A surface that mixes lysines with exposed aromatic rings poses a double problem: the charged groups are comfortable in water, while the rings beside them favor burial. The target here, a cold-shock domain (CSD)-containing protein, presented such a surface.

Target sequence: MTDGVVKWFDVKKGYGFLVSPEVTDDGGKSQDIFIHYSKIEMAGFKKLEAGETVTFDLIRDGQQRPQAENVVRQSAPETPEN

Starting minibinder, 74 residues: SNNAAGRAGPNGYYSNFDLPMKRMNTVDYGRQAKKAPPAERREIIAVLREIRRDVRDQDPELFRLAERTLRELQ

Co-folded model of the target and the binder:
């Protein structure tokens, strides 16, 4: 179970990305975490808003790309980034 | 297999993936809209119209699928 913030999500593409302080590459840079709409745990039409906080399970594919599963919305979008 | 899918840059890992994803979403979103309450149905129809607009010049068969899907929801 990991905390993250929605970077962007596009309902036409059916996917987006999260960021989390806990998910970084080998150089310590933040890695974008892929999220497909089918992995969002919510009723109705599944979507996310940029800046929204979520919890999720981190999975890495064979290319070490971080992906999210069991994504649960937590709160309203955070203040815009500076 | 070929490398057409997934050849996007770091921030666009799935940019070559967008049309296949839009095709799958057109089918799935159409099915969801048929079962949805009116407000949710209108929201999904709006997304399907955006997909139709975006693919008009990129994928004629997907454009026709989106048009047929929208017609079925009216």
């Amino acid at each position: 179970m990991t905390d993250g913030v929605v970077k962007w999500f596009d309902v036409k593409k059916g996917y987006g990305f999260l960021v989390s302080p806990e998910v970084t590459d080998d150089g310590g840079k933040s890695q974008d975490i892929f999220i497909h709409y089918s992995k969002i745990e919510m009723a109705g039409f599944k979507k996310l808003e940029a800046g929204e906080t979520v919890t999720f399970d981190l999975i890495r594919d064979g290319q070490q790309r971080p992906q999210a599963e069991n994504v649960v919305r937590q709160s309203a979008p955070e203040t815009p980034e500076n | 297999s070929n490398n057409a899918a997934g050849r996007a840059g770091p921030n666009g890992y799935y940019s070559n993936f967008d049309l296949p994803m839009k095709r799958m979403n057109t089918v799935d979103y159409g099915r969801q809209a048929k079962k949805a309450p009116p407000a949710e149905r209108r929201e999904i129809i709006a997304v399907l119209r955006e997909i139709r607009r975006d693919v008009r010049d990129q994928d004629p068969e997907l454009f026709r699928l989106a048009e047929r899907t929208l017609r079925e929801l009216q």

Every structure and binding outcome described here was computed, not measured.

At the start, the binder's first helix ran past target Lys13, Tyr15 and Tyr37, and its second spanned target Lys12 and Phe45. In each round, a script mutated the best design so far, called the reference.

With D54E present in round 1, the binder's predicted hold tightened. Both aspartate and glutamate lay against target Lys12 and formed a salt bridge with it, so the contacts did not explain the gain. The extra methylene may have eased the geometry. D54E was carried forward.

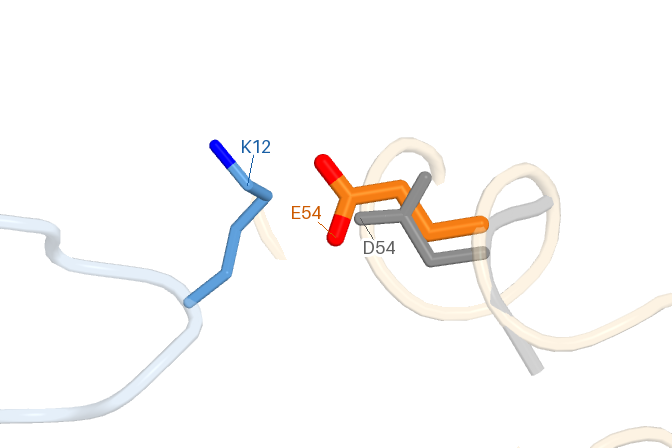
D54E beside target Lys12, with the old side chain gray, the new one orange and the target's residues blue. Each close-up shows one of several predicted models, with close polar atoms joined by dashes; the description keeps to bonds found in a majority of the models.

In round 2 the binder was changed by K22M, and predicted binding was enhanced. In the reference, binder Lys22 only grazed target Lys12 and Lys13; methionine settled against Lys12, plausibly replacing charge repulsion with nonpolar contact. The pose also shifted. Binder Tyr14 moved from target Phe34 to Lys13, binder Phe17 met target Tyr15 and Phe34, and binder Glu54 lost its salt bridge. K22M joined the reference.

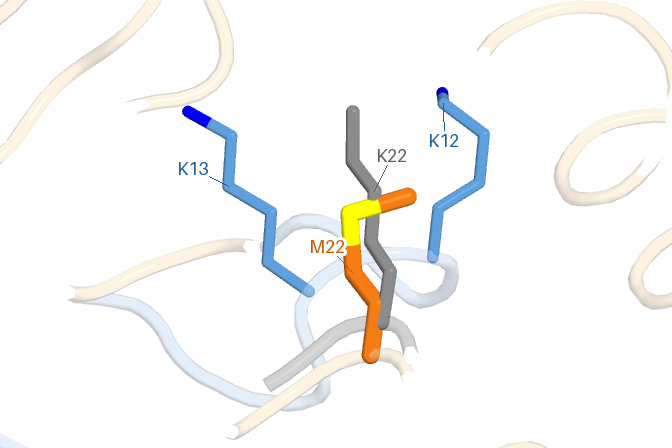
K22M beside target Lys12 and Lys13.

When Y14L and I51D were introduced in round 3, modelled binding became far looser. Leucine scarcely reached target Lys13, where tyrosine had rested. Aspartate still touched target Lys12, but may have paid to shed water at a spot suited to isoleucine. Binder Glu54 regained its salt bridge, to no avail. Neither mutation could be blamed alone, and both were dropped.

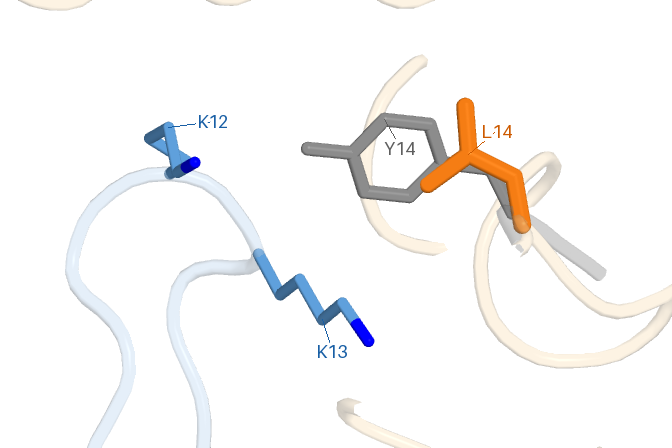
Y14L beside target Lys12 and Lys13.

By the model's reckoning, the D28A variant of round 4 bound about as well as the reference, which stayed in place. Alanine gave up the hydrogen bond to target Tyr37, while binder Gln32 gained one to the backbone of target Gly44. Either the old bond mattered little or the new one compensated.

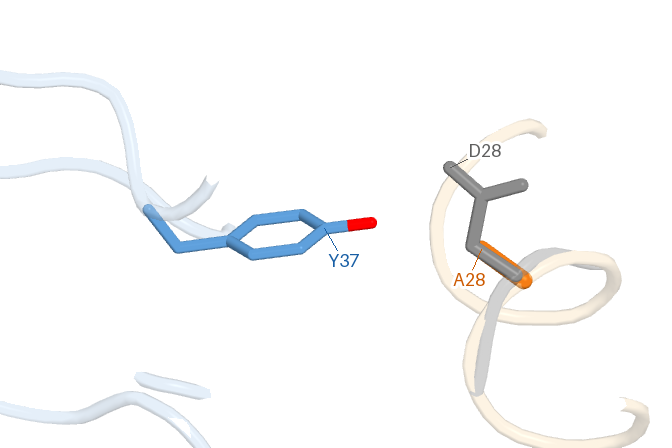
D28A beside target Tyr37.

Carrying Q32V in round 5, the binder was impaired in predicted binding. Glutamine had brushed target Tyr37 and Phe45, valine brushed target Gly44 and Phe45, and binder Glu54 recovered its salt bridge. These contacts explained little, though a beta-branched residue such as valine tends to suit a helix poorly.

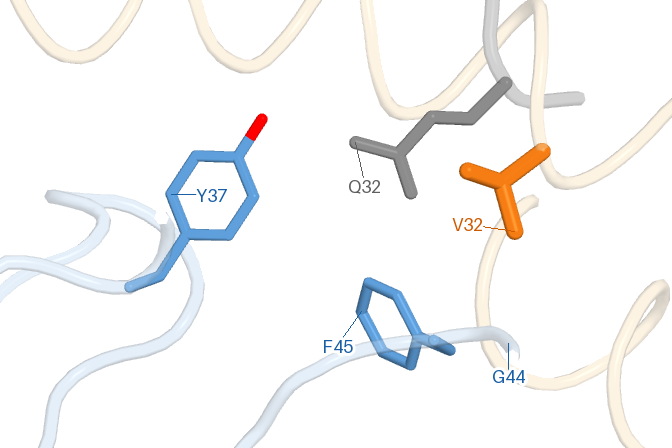
Q32V beside target Tyr37, Gly44 and Phe45.

Round 6 tried M22I, which was predicted to be on par with the reference. Isoleucine only skimmed target Lys12 and Lys13, giving up methionine's closer contact. This suggested that round 2 had owed more to removing a positive charge than to methionine's particular shape. Methionine stayed.

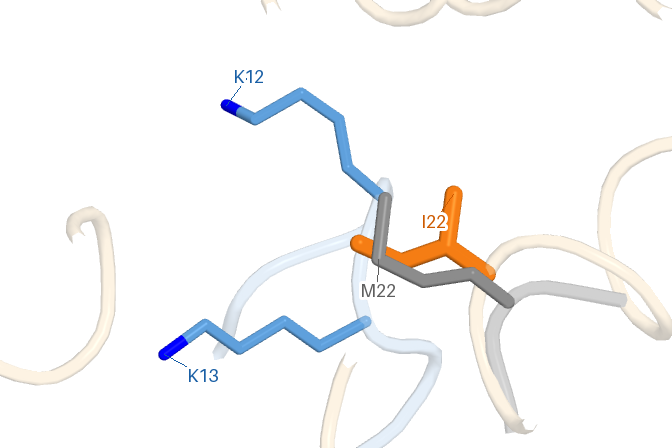
M22I beside target Lys12 and Lys13.

With Y29F and Q32S present in round 7, the predicted hold loosened greatly. Phenylalanine still lay against target Tyr37 and Phe45 but lacked the hydroxyl that had bonded to the backbone of target Val11. Serine made no lasting contact, and binder Tyr14 left target Lys13. The missing hydrogen bond was a likely cause, although the pairing prevented a firm assignment.

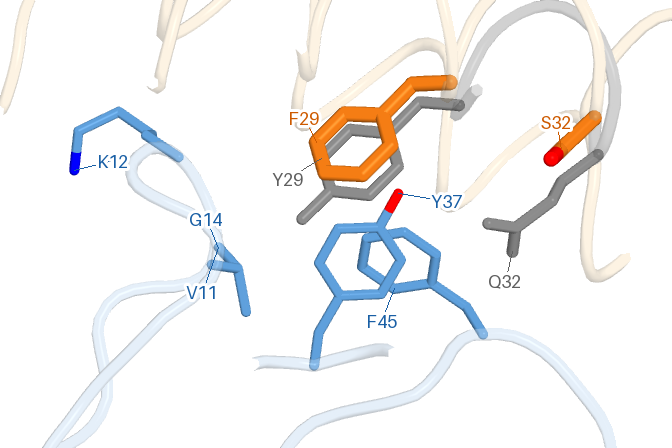
Y29F and Q32S among target Val11, Lys12, Gly14, Tyr37 and Phe45.

Round 8 changed the binder by N25Y and D28I, and a severe predicted impairment followed. Binder Asn25 had hydrogen-bonded to the backbone of target Lys12 and Lys13, and binder Asp28 to target Tyr37. The variant could not be placed reliably, so its contacts were unknown. A bulky ring may not have fitted where asparagine had.

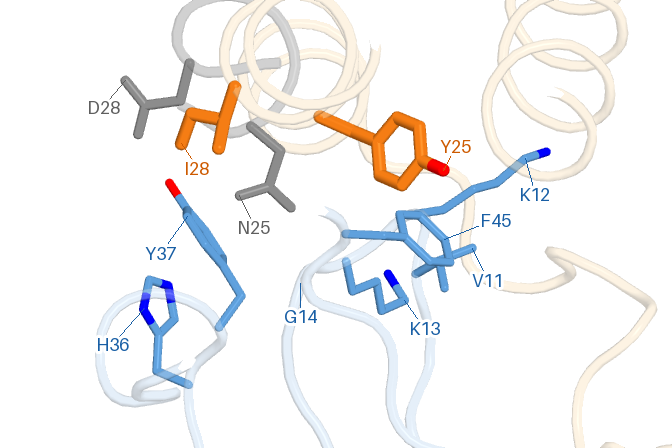
N25Y and D28I near target Val11 through Gly14, His36, Tyr37 and Phe45.

Introducing G6F and D18L in round 9 gave far looser modelled binding. Binder position 6 made no persistent contact in either form. Leucine still touched target Lys13 but lost aspartate's salt bridge to it and the hydrogen bond to target Tyr15. Binder Tyr14 also lost its packing, and binder Glu50 its salt bridge to target Lys12. D18L was the likelier culprit, though it was not tested alone.

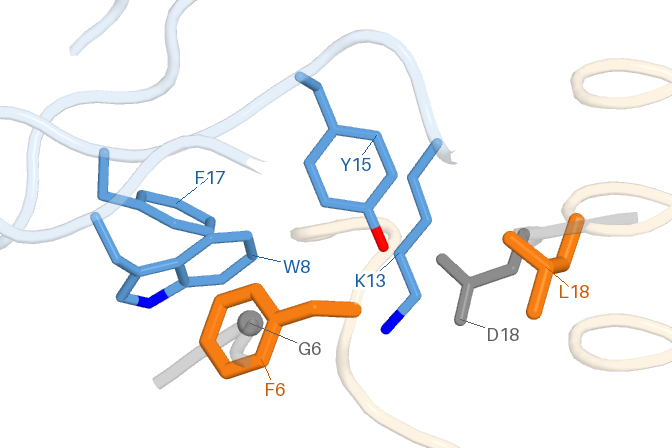
D18L and G6F with target Trp8, Lys13, Tyr15 and Phe17.

The model judged the Y14F variant of round 10 about as good a binder as the reference. Either ring rested on target Lys13, suggesting that this tyrosine's hydroxyl was dispensable. With nothing gained, tyrosine was retained.

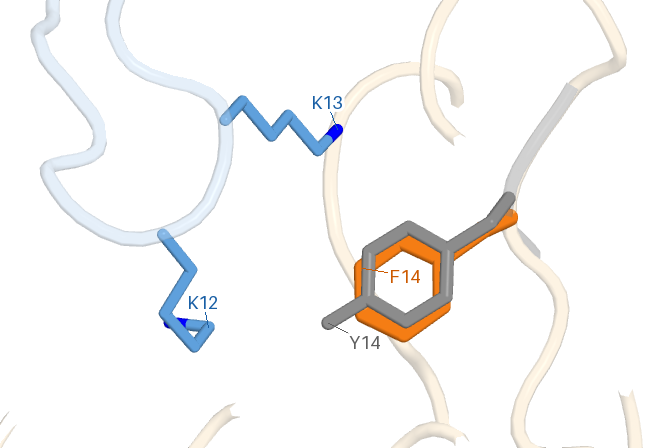
Y14F beside target Lys12 and Lys13.

Carrying Q32M in round 11, the binder fell below the reference in predicted binding. Methionine pressed against target Tyr37, which glutamine had hardly touched, so added contact was no guarantee of benefit. Methionine suits helices, so helix preference could not explain both this result and valine's. Perhaps this peripheral position preferred a polar side chain.

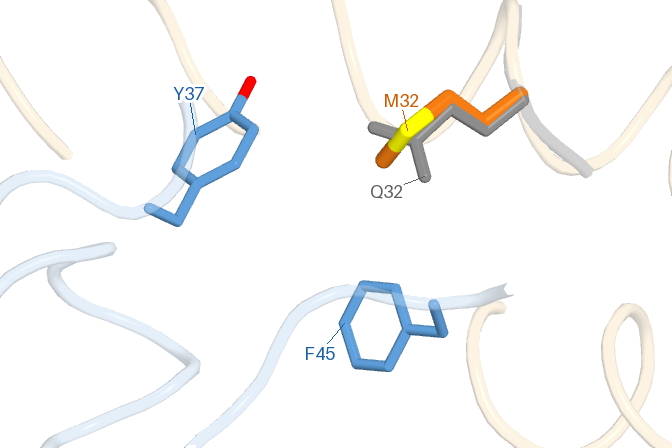
Q32M beside target Tyr37 and Phe45.

Round 12 tried E40L, and the prediction was a looser binder. Glutamate had lain against target Gly44 and Phe45 and hydrogen-bonded to the latter's backbone. Leucine kept only the packing on Phe45, which apparently could not replace that polar anchor.

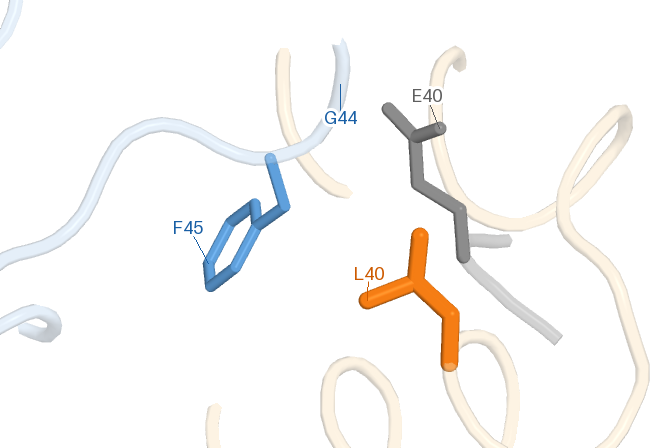
E40L beside target Gly44 and Phe45.

With I44M present in round 13, the computed hold loosened. Methionine met target Phe45 as isoleucine had, but binder Glu40 lost both its packing and its backbone hydrogen bond there. The longer side chain may have disturbed its neighbor one helical turn away.

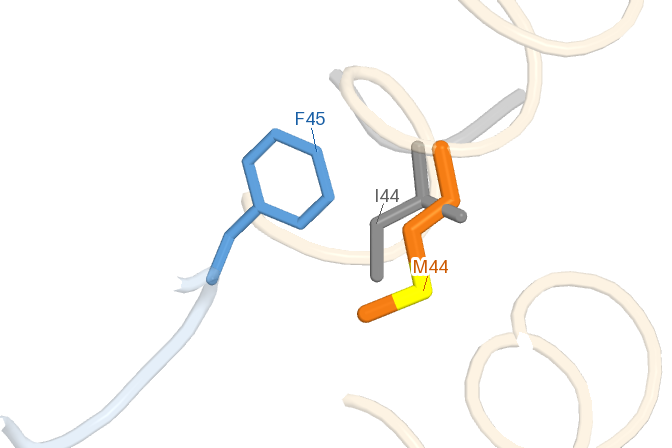
I44M beside target Phe45.

In round 14 the binder was changed by A8K, with no net effect on predicted binding. Neither residue at this loop position made sustained contact with the target, so the added charge probably remained in solvent. The mutation was not kept.

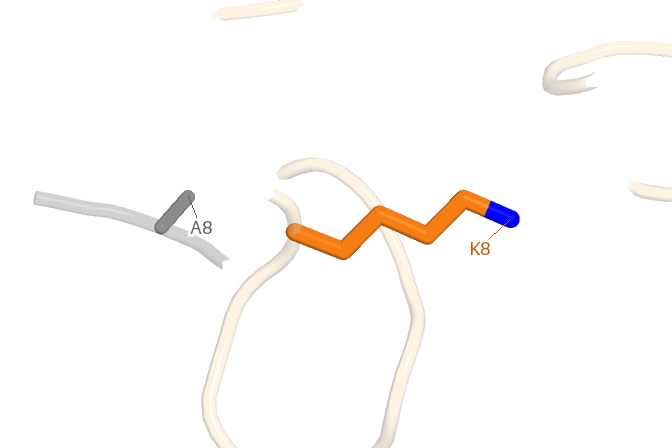
A8K, with the old binder laid onto the new pose and no target residue close enough to draw.

When N25H was introduced in round 15, modelled binding loosened. Histidine kept contact with target Tyr37 but traded asparagine's hydrogen bonds to the backbone of target Lys12 and Lys13 for packing and a backbone bond at target Gly14. As in round 8, a ring may have been too large this close to the target's main chain.

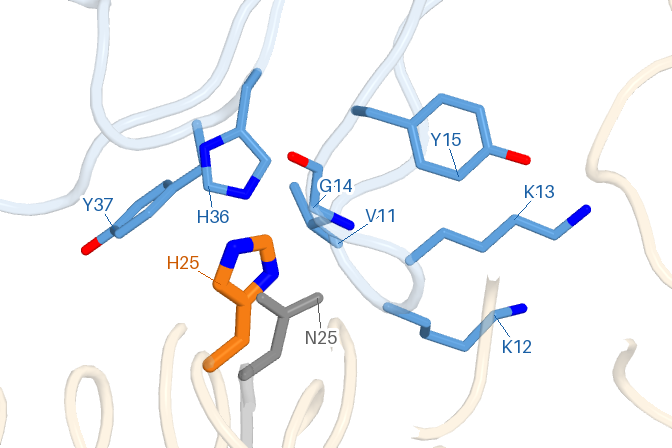
N25H near target Val11 through Tyr15, His36 and Tyr37.

By the model's reckoning, the F17R variant of round 16 was a weaker binder than the reference. Binder Phe17 had nestled against target Tyr15 and Phe34, whereas arginine sat near target Arg65. Lost aromatic packing and repulsion between like charges probably both contributed.

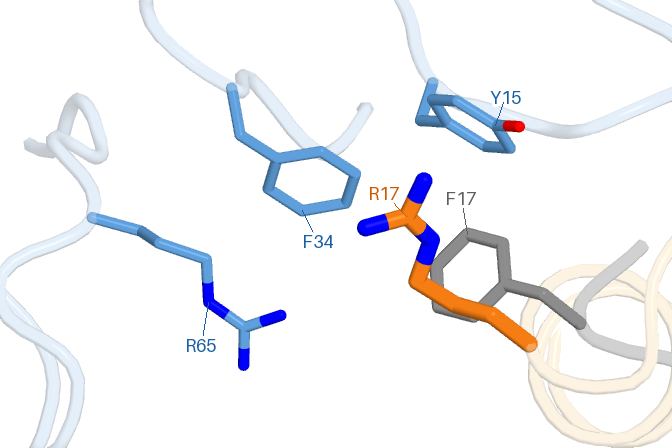
F17R beside target Tyr15, Phe34 and Arg65.

Carrying N25D and E67D in round 17, the binder improved in predicted binding. Binder Asp25 bonded to the backbone of target Gly14, giving up asparagine's contacts with target Lys12, Lys13 and Tyr37, and binder Glu54 regained its salt bridge. Histidine had also reached that backbone, so aspartate's advantage may have been its small size and negative charge near the lysines. Binder position 67, in the third helix, had no stable target contact before or after, making N25D the likelier but unproven source of the gain. Both mutations entered the reference.

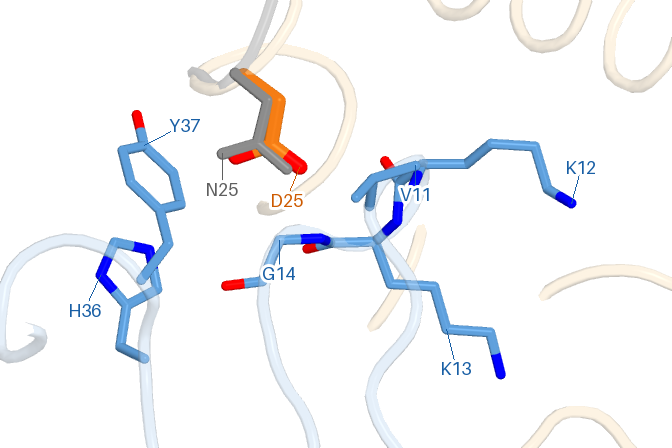
N25D near target Val11 through Gly14, His36 and Tyr37.

Round 18 tried Y29V, which was predicted to bind far more loosely than the reference. Tyrosine had linked the backbone of target Val11 with the rings of target Tyr37 and Phe45. No trustworthy pose emerged for the variant, but valine, short and without a hydroxyl, presumably could do neither job.

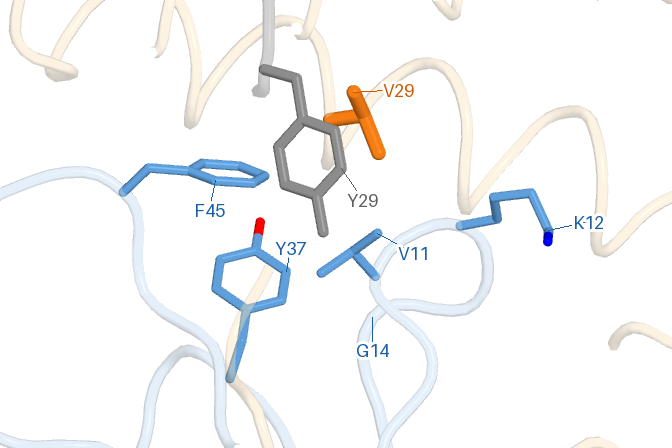
Y29V laid onto the earlier design's pose, with target Val11, Lys12, Gly14, Tyr37 and Phe45.

The best design overall was that of round 17, combining K22M, N25D, D54E and E67D. It was predicted to bind far better than the start, with a confidently modelled interface.

Final sequence: SNNAAGRAGPNGYYSNFDLPMMRMDTVDYGRQAKKAPPAERREIIAVLREIRREVRDQDPELFRLADRTLRELQ

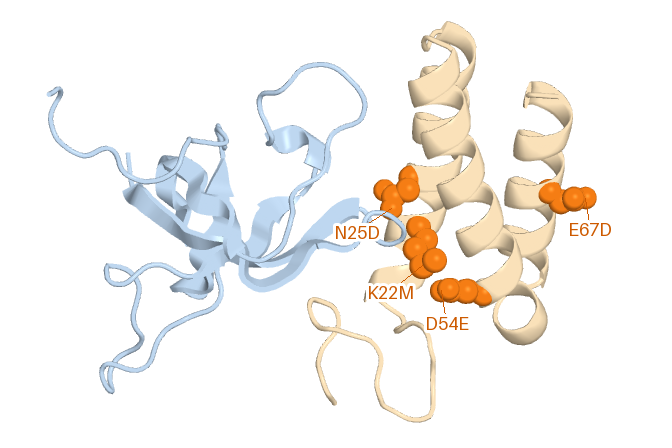
The final complex, with the target pale blue, the binder pale orange and side chains that differ from the start as orange spheres.

The predictions favored a binder that met the target's Lys12 and Lys13 loop with acids and nonpolar packing. On the binder, that meant Asp18, Glu50 and Glu54 for salt bridges, a compact Asp25 against the target backbone, and an uncharged methionine or isoleucine at position 22. Binder Val47 and Ile51 also lined target Lys12, though neither was tested alone.

Around the target's aromatic residues, the predictions favored binder Phe17 against target Tyr15 and Phe34, and binder Tyr29, with both ring and hydroxyl, between target Val11, Tyr37 and Phe45. Target Phe45 was best served by binder Ile44 for packing and binder Glu40 for a backbone hydrogen bond. Binder positions 8, 14 and 28 tolerated the single mutations tried. The changes to avoid, by these predictions, were positive charge at binder positions 17 or 22, rings at 25, nonpolar replacements at 32 or 40 and probably 18, and loss of the tyrosine at 29.